Fitting a nanobody to a GIY-YIG nuclease family protein

How does a binder cover a surface where oily and charged side chains sit side by side? Burying hydrocarbon is generally favorable, but taking water away from a charge is costly unless a polar partner replaces it. A largely helical site on a GIY-YIG nuclease family protein from unclassified Betaproteobacteria poses this problem for a 112-residue nanobody. Every gain, loss and unchanged outcome described here, like every structure, is computed rather than measured.

Target sequence: MLRGIVTARSLMSITSASIPFTESLIANAPQAPGVFALWAGGGIVYYGRAMTIRIALDEQLRARMLSGERVSGCSWEVAADPEQRQRELMFGYLAAHQRMPLWNDPQRLPTC

Starting nanobody: EVQLVESGGGLVQAGGSLRLSCVASGITVRDLAVAWYRQPPGNERDWVATIDPQGTQYADSVKGRFTVSRDNAKNTLYLQMNSLEPEDTATYYCWDLDNEIWGQGTLVTVSS

Predicted starting complex, target first:
């Protein structure tokens, strides 16, 4: 029997499945506020927040095309408070991995 | 303009305690999402703890010894460090997740 441990899936991970990070597939992203994750090397490398998820993903795609940084996938979650949800995801990642996602690392300038 | 200034570092004997302060200006600490990091001599910065309006989290190496708290009246975040070990010797920084800014750091030296 669990000793009162409360586990909430939505607190620790983004609910949508990762999809390939392409212009045609991100066109299906919500025109709604929320958060997103970028994936590379088999894991999450960035958590971002947006007032419009689709617009933010379009901006990320263009930025990665210019920089040449490879992104294999993305995922997203609609959230009424994107700032708070991003904090939850990033701090959950920190607790689990003892470090920030590579592109959220404060020792490296973020790309947003 | 948001600024963070750490203070309270110094020399302390192993087993001792020390409280660090992170004074915020330009934003109220009530809503601030902050991570404490430390940089041991000659090494990269390591994550120590986080605090935001929803709660706190700690690195495995400091759990049970360090506590983060907030004082809204003084617009200050605190890092209470108990049972200090020589391995805790480092420059301690607070980092604001939302504004992506660092403080200047405060040096803690733990002697055996």
């Amino acid at each position: 029997m669990l000793r009162g441990i409360v586990t909430a899936r939505s607190l620790m991970s983004i609910t949508s499945a990762s999809i390939p990070f392409t212009e045609s597939l991100i066109a299906n992203a919500p025109q709604a506020p929320g958060v997103f994750a970028l994936w590379a090397g088999g894991g999450i490398v960035y958590y971002g927040r947006a007032m419009t998820i689709r617009i933010a993903l379009d901006e990320q795609l263009r930025a990665r095309m210019l920089s040449g940084e490879r992104v294999s996938g993305c995922s997203w979650e609609v959230a009424a408070d994107p700032e708070q949800r991003q904090r939850e995801l990033m701090f959950g990642y920190l607790a689990a991995h003892q470090r920030m996602p590579l592109w959220n690392d404060p020792q490296r300038l973020p790309t947003c | 303009e948001v600024q963070l200034v750490e203070s309270g570092g110094g020399l302390v004997q192993a087993g001792g305690s020390l409280r660090l302060s992170c004074v915020a200006s330009g934003i109220t600490v009530r809503d601030l999402a902050v991570a404490w990091y430390r940089q041991p001599p000659g090494n990269e910065r390591d994550w120590v703890a986080t605090i935001d309006p929803q709660g706190t989290q700690y690195a495995d190496s400091v759990k049970g010894r360090f506590t983060v708290s907030r004082d809204n009246a003084k617009n200050t975040l605190y890092l209470q460090m108990n049972s200090l070990e020589p391995e805790d010797t480092a420059t301690y920084y607070c980092w604001d997740l939302d504004n992506e800014i660092w403080g200047q750091g405060t040096l803690v030296t733990v002697s055996s």

Numbering runs sequentially along each chain and follows no antibody scheme. In the starting model, the binder's three variable loops, CDR1, CDR2 and CDR3, gather around target Arg87 and Phe91, while its framework reaches target Leu94, Ala95, Gln98, Pro106 and Gln107. Each variant is made from, and compared with, the parent sequence, meaning the best design so far.

Would V34L/D52Y/Q54T hurt how this binder sticks to the target?

Result: Yes, it is predicted to hurt. In the parent sequence, Asp52 of CDR2 rests against target Arg87 and Phe91. Binder Val34 in CDR1 only grazes target Phe91, as Gln54 in CDR2 does target Gln84 and Glu88. The variant cannot be placed reliably on the target. A bulky tyrosine may crowd position 52, but the edits cannot be judged separately, and none is kept.

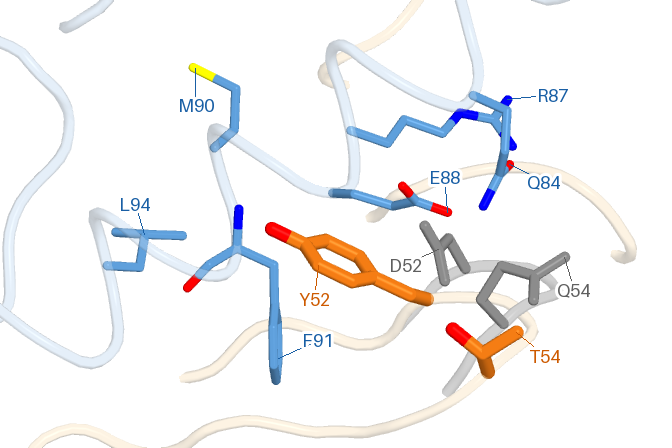
D52Y and Q54T near target Gln84, Arg87, Glu88 and Phe91, with old side chains gray, new ones orange and target residues blue. These views use one predicted model apiece and draw its polar contacts as dashes; a bond that most other predictions lack is treated as absent in the text.

After D31W, how well does this binder bind?

Result: Probably less well than before. Binder Asp31 in CDR1 hydrogen bonds through its backbone to target Arg87. Tryptophan has the same backbone atoms, yet no dependable binding arrangement emerges. Its bulk may disturb the loop, or the lost negative charge may matter near the arginine. Asp31 stays.

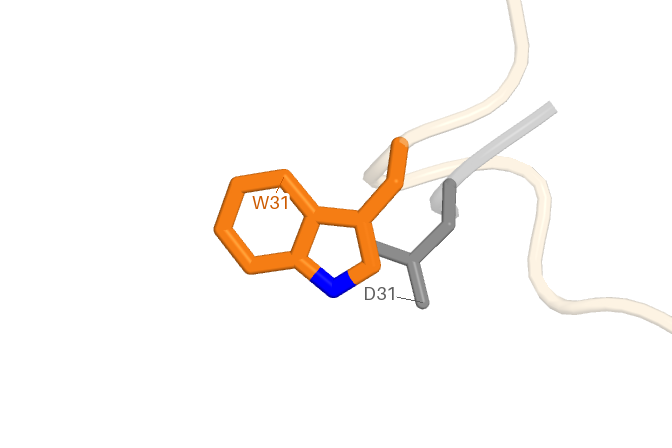
The D31W edit, with no target residue close enough to be drawn.

In which direction does affinity for the target move with A59H?

Result: It is predicted to stay about where it is. Binder Ala59 in CDR2 scarcely reaches target Gln98, whereas histidine lies against it and forms a hydrogen bond. Both polar side chains can also bond to water, so pairing them may bring little net gain. The edit is not carried forward.

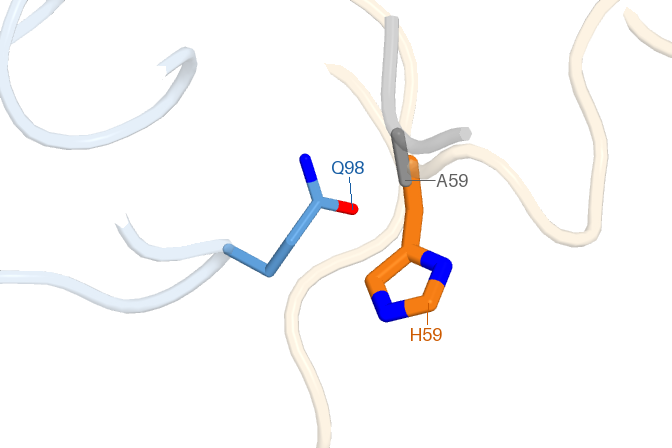
The A59H edit beside target Gln98.

What is the binding consequence of Q54S/L97Q/D98Y?

Result: Reduced binding is predicted. In the binder's CDR3, Leu97 sits against target Met90 and Phe91, and Asp98 forms a salt bridge with target Arg87, although it also lies near the like-charged Glu83. Binder Gln54 makes only glancing contact. The variant's placement is uncertain. Making the leucine polar and removing the salt bridge are both plausible costs, and the parent sequence stands.

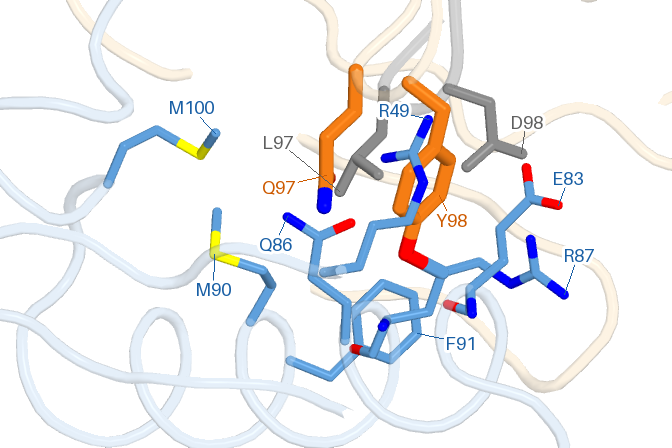
L97Q and D98Y with target residues including Glu83, Arg87, Met90 and Phe91.

Would E100Y be a step backward for this binder?

Result: No, the prediction is more like standing still. Binder Glu100 in CDR3 has no lasting contact with the target, and tyrosine only brushes target Arg49 and Gln86. Elsewhere, binder Gln57 gains a hydrogen bond to the backbone of target Phe91, and binder Asp60 settles against target Gln98. These additions bring no clear benefit, so Glu100 remains.

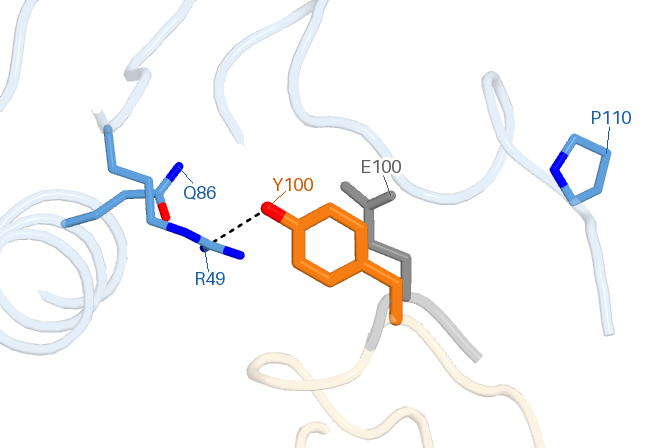
The E100Y edit with target Arg49, Gln86 and Pro110.

Is Q54K/G55R/Q57E an upgrade?

Result: Yes, a large predicted upgrade. All three edits lie in the binder's CDR2. Lys54 leans on target Gln84, which the glutamine only skimmed. Arg55 lies against target Glu88 and Phe91, where glycine had no steady contact. Glu57 keeps the contact with target Phe91 and adds Ala95.

Nearby contacts shift too: binder Thr50, Asp60 and Leu97 gain packing against target Leu94, Gln98 and Met100 respectively, while binder Ala33 and Leu97 leave target Phe91. Arginine's long, positively charged side chain plausibly suits a spot beside an acid and an aromatic ring, but the credit belongs to the edits as a group. This variant becomes the parent sequence.

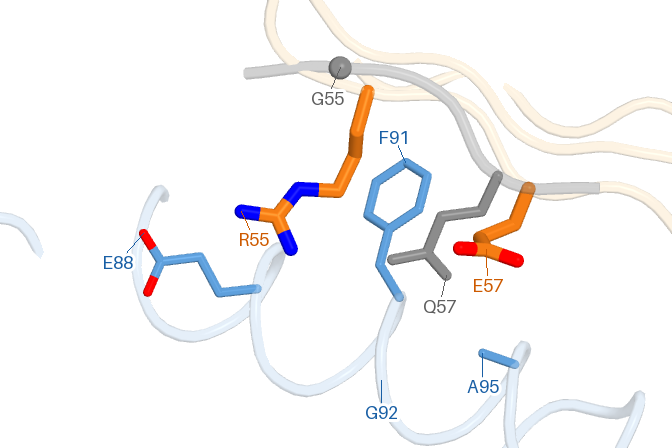
G55R and Q57E with target Glu88, Phe91, Gly92 and Ala95.

Would A33D weaken the binder's hold on the target?

Result: Yes, it is predicted to weaken it greatly. The methyl group of binder Ala33 in CDR1 sits by target Arg87. An acid might seem a natural partner for that arginine, but the variant yields no trustworthy complex. There may be too little room to orient a carboxylate or keep it hydrated. The edit is dropped.

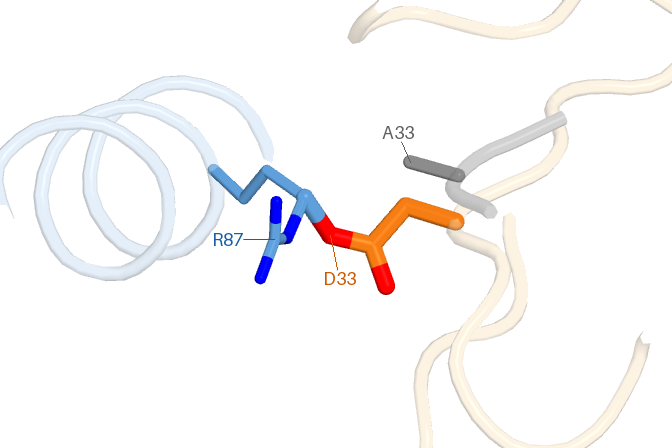
The A33D edit beside target Arg87.

After A33D/R55G/D98K, how well does the nanobody bind?

Result: Probably far less well than before. Besides repeating A33D, this variant removes the binder arginine that covers target Glu88 and Phe91. It also puts a positive charge at binder position 98, which might suit target Glu83 but gives up the salt bridge to Arg87. No clear binding geometry results. Since A33D alone is very damaging, little can be concluded about the other edits, and all are discarded.

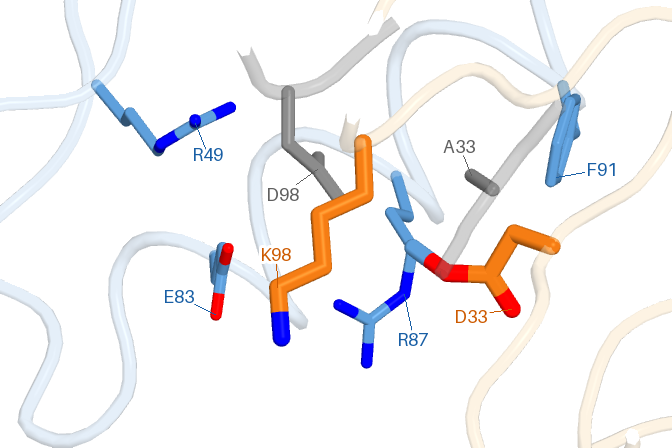
A33D and D98K with target Arg49, Glu83, Arg87 and Phe91.

Which way does affinity move with L32N/D52Y/E100D?

Result: Sharply downward, by prediction. Binder Leu32 in CDR1 and Glu100 in CDR3 make only faint contact with target Arg87 and Leu109 respectively, while binder Asp52 rests on target Phe91. The new contacts cannot be assigned with confidence. D52Y again accompanies a loss, though a polar residue at position 32 could also unsettle CDR1. The parent sequence is unchanged.

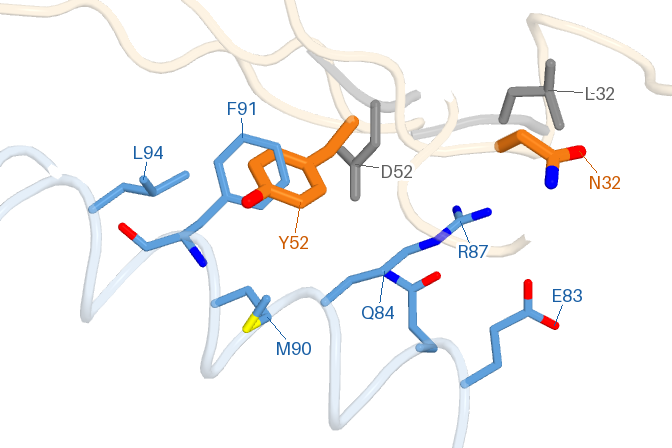
L32N and D52Y, laid onto the earlier design's pose, near target Gln84, Arg87 and Phe91.

What does D52Q mean for binding?

Result: Greatly reduced binding is expected. Glutamine lengthens the binder side chain beside target Phe91 and removes its charge, and the model no longer settles on a convincing complex. This single edit suggests that position 52 depends on aspartate's short reach, its negative charge near target Arg87, or both. Asp52 is retained.

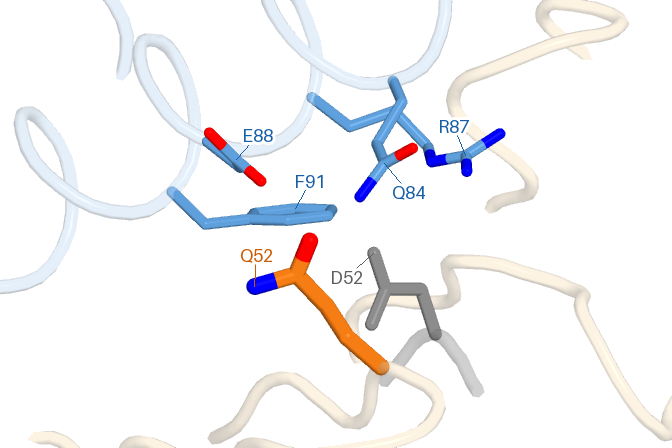
The D52Q edit with target Gln84, Arg87, Glu88 and Phe91.

Would A33T set this binder back?

Result: Yes, predicted binding worsens a great deal. Threonine keeps alanine's contact with target Arg87 and adds one with Phe91. However, binder Asp31 loses its backbone hydrogen bond to target Arg87, and binder Arg55 leaves target Glu88. Binder Asp98 is no longer close to the like charge of target Glu83, but that relief evidently does not compensate. Together with A33D, this suggests that extra bulk here displaces neighboring interactions. Ala33 stays.

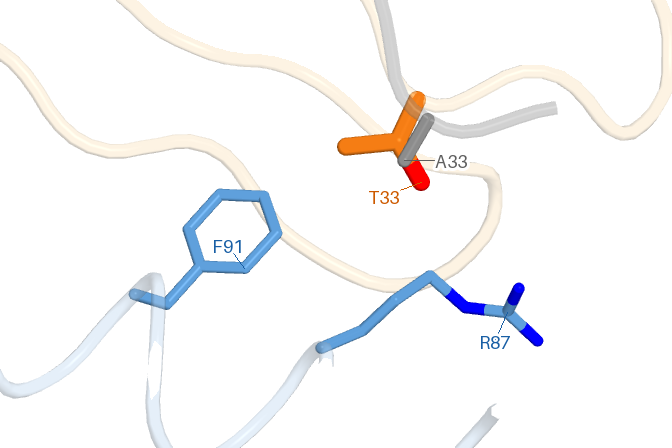
The A33T edit with target Arg87 and Phe91.

Is T50I an upgrade?

Result: Yes, it is computed to be an upgrade. Binder position 50 in CDR2 touches target Phe91 and Leu94 both before and after the edit. Isoleucine preserves threonine's branched shape while replacing its hydroxyl with an ethyl group, which probably suits these two oily neighbors better. The gain comes even though binder Leu97 loses contact with target Met100. Ile50 joins the parent sequence.

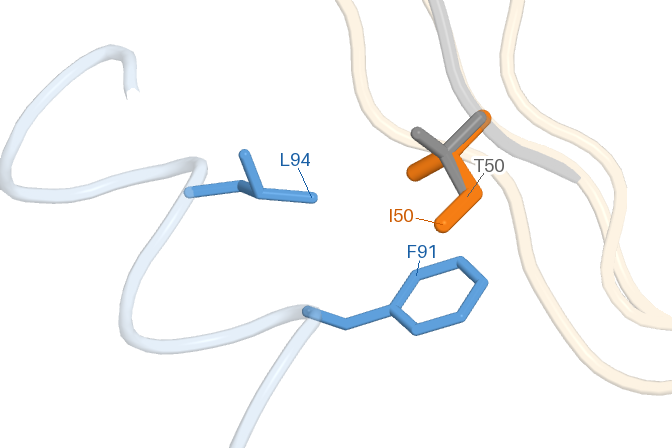
The T50I edit with target Phe91 and Leu94.

Would D98P hurt the nanobody's attachment to the target?

Result: Yes, it is predicted to hurt badly. Proline removes the binder charge close to target Glu83, but it also eliminates the salt bridge to target Arg87 and restricts the CDR3 backbone. With no reliable structure for the complex, the lost charge pair and a changed loop shape both remain possible causes. Asp98 is kept.

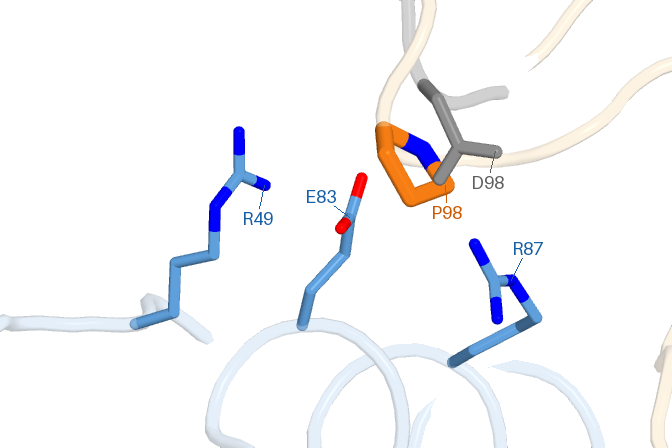
The D98P edit with target Arg49, Glu83 and Arg87.

After A33E/I50L/R55F, how well does this binder bind?

Result: Probably much less well than before. Glutamate puts a long, charged side chain where binder Ala33 meets target Arg87. Leucine changes the branching against target Phe91 and Leu94, and phenylalanine removes the positive charge beside target Glu88. How this variant would sit is unresolved. Earlier results make position 33 a suspect, but they neither clear nor convict the other edits. None is adopted.

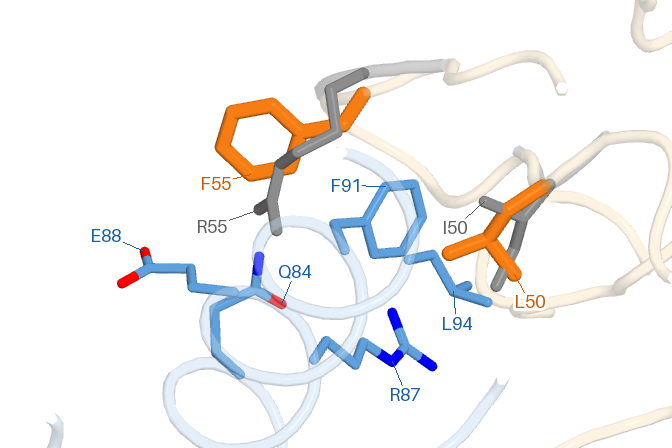
I50L and R55F, laid onto the earlier design's pose, near target Glu88, Phe91 and Leu94.

Where does affinity go with D31Q/A33E/Y58L?

Result: Steeply downward, according to the prediction. Binder Asp31 and Ala33 both engage target Arg87, whereas Tyr58 in CDR2 only just reaches target Gln98. The variant's contacts are too uncertain to explain the loss, although it agrees with the earlier single edits at positions 31 and 33. The parent sequence stands.

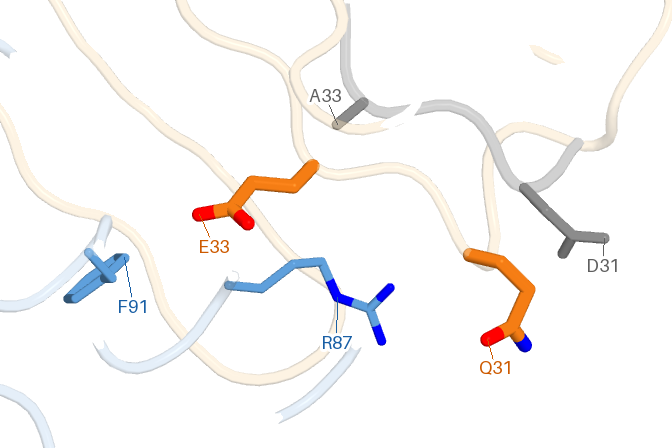
D31Q and A33E with target Arg87 and Phe91.

What is the effect of L32I/R55N/W95D on binding?

Result: Much weaker binding is predicted. Binder Trp95 in CDR3 covers target Met100 and Pro106, a nonpolar patch that a small, charged aspartate should suit poorly. Asparagine lacks the reach and charge of binder Arg55 at target Glu88 and Phe91, while binder Leu32 is marginal to the interface. No credible docked arrangement emerges, and the loss cannot be assigned to one edit. The variant is set aside.

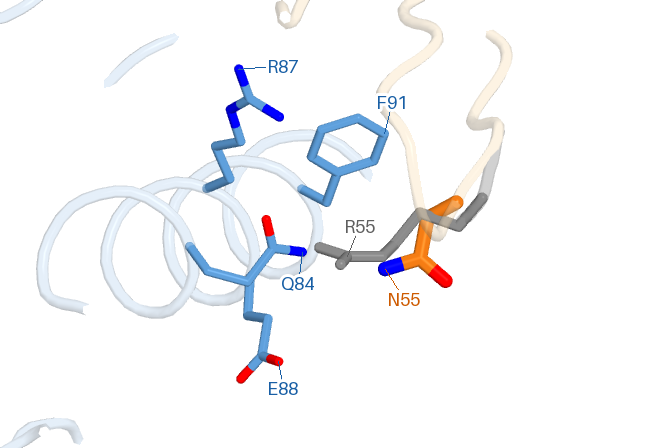
R55N, laid onto the earlier design's pose, with target Gln84, Arg87, Glu88 and Phe91.

The best design overall carries T50I/Q54K/G55R/Q57E. It is predicted to bind far better than the starting nanobody, with moderate confidence in the modelled interface.

Final nanobody: EVQLVESGGGLVQAGGSLRLSCVASGITVRDLAVAWYRQPPGNERDWVAIIDPKRTEYADSVKGRFTVSRDNAKNTLYLQMNSLEPEDTATYYCWDLDNEIWGQGTLVTVSS

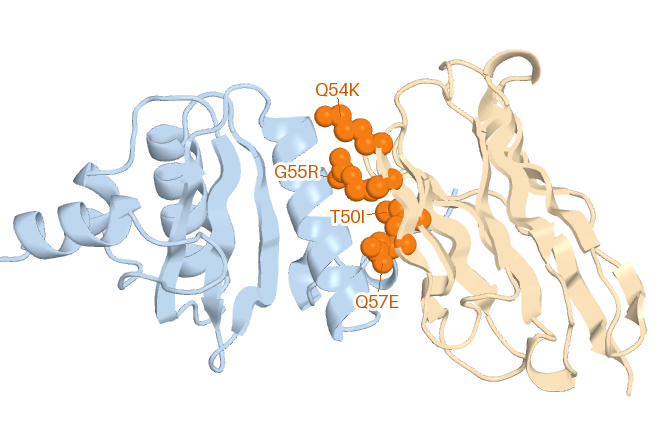
The whole final complex, with the target pale blue, the binder pale orange and side chains that differ from the start shown as orange spheres.

What, then, does this target want from a binder? Around target Arg87, the predictions favor short acids and a very small neighbor. In the final model, binder Asp52 and Asp98 form salt bridges with the arginine, Asp31 offers a backbone hydrogen bond, and Ala33 fits against it. Over target Phe91 and Leu94, they favor nonpolar isoleucine to threonine at binder position 50. They also favor binder Lys54, Arg55 and Glu57 as a set, with the last two stretching across target Glu88, Phe91 and Ala95.

Aromatic binder residues carry much of the remaining interface, though none is tested alone: Trp47 meets target Leu94 and Gln98, Trp95 meets target Met100 and Pro106, and Tyr37 and Trp102 also rest on that proline. Binder Arg45 and Asp60 add backbone hydrogen bonds to target Gln107 and Gln98 respectively.

The predictions argue against enlarging binder Ala33 or replacing the aspartates around target Arg87, and they show little return from extra contacts at binder positions 59 and 100. They favor matching the chemistry around target Phe91 while leaving the close fit at Arg87 undisturbed.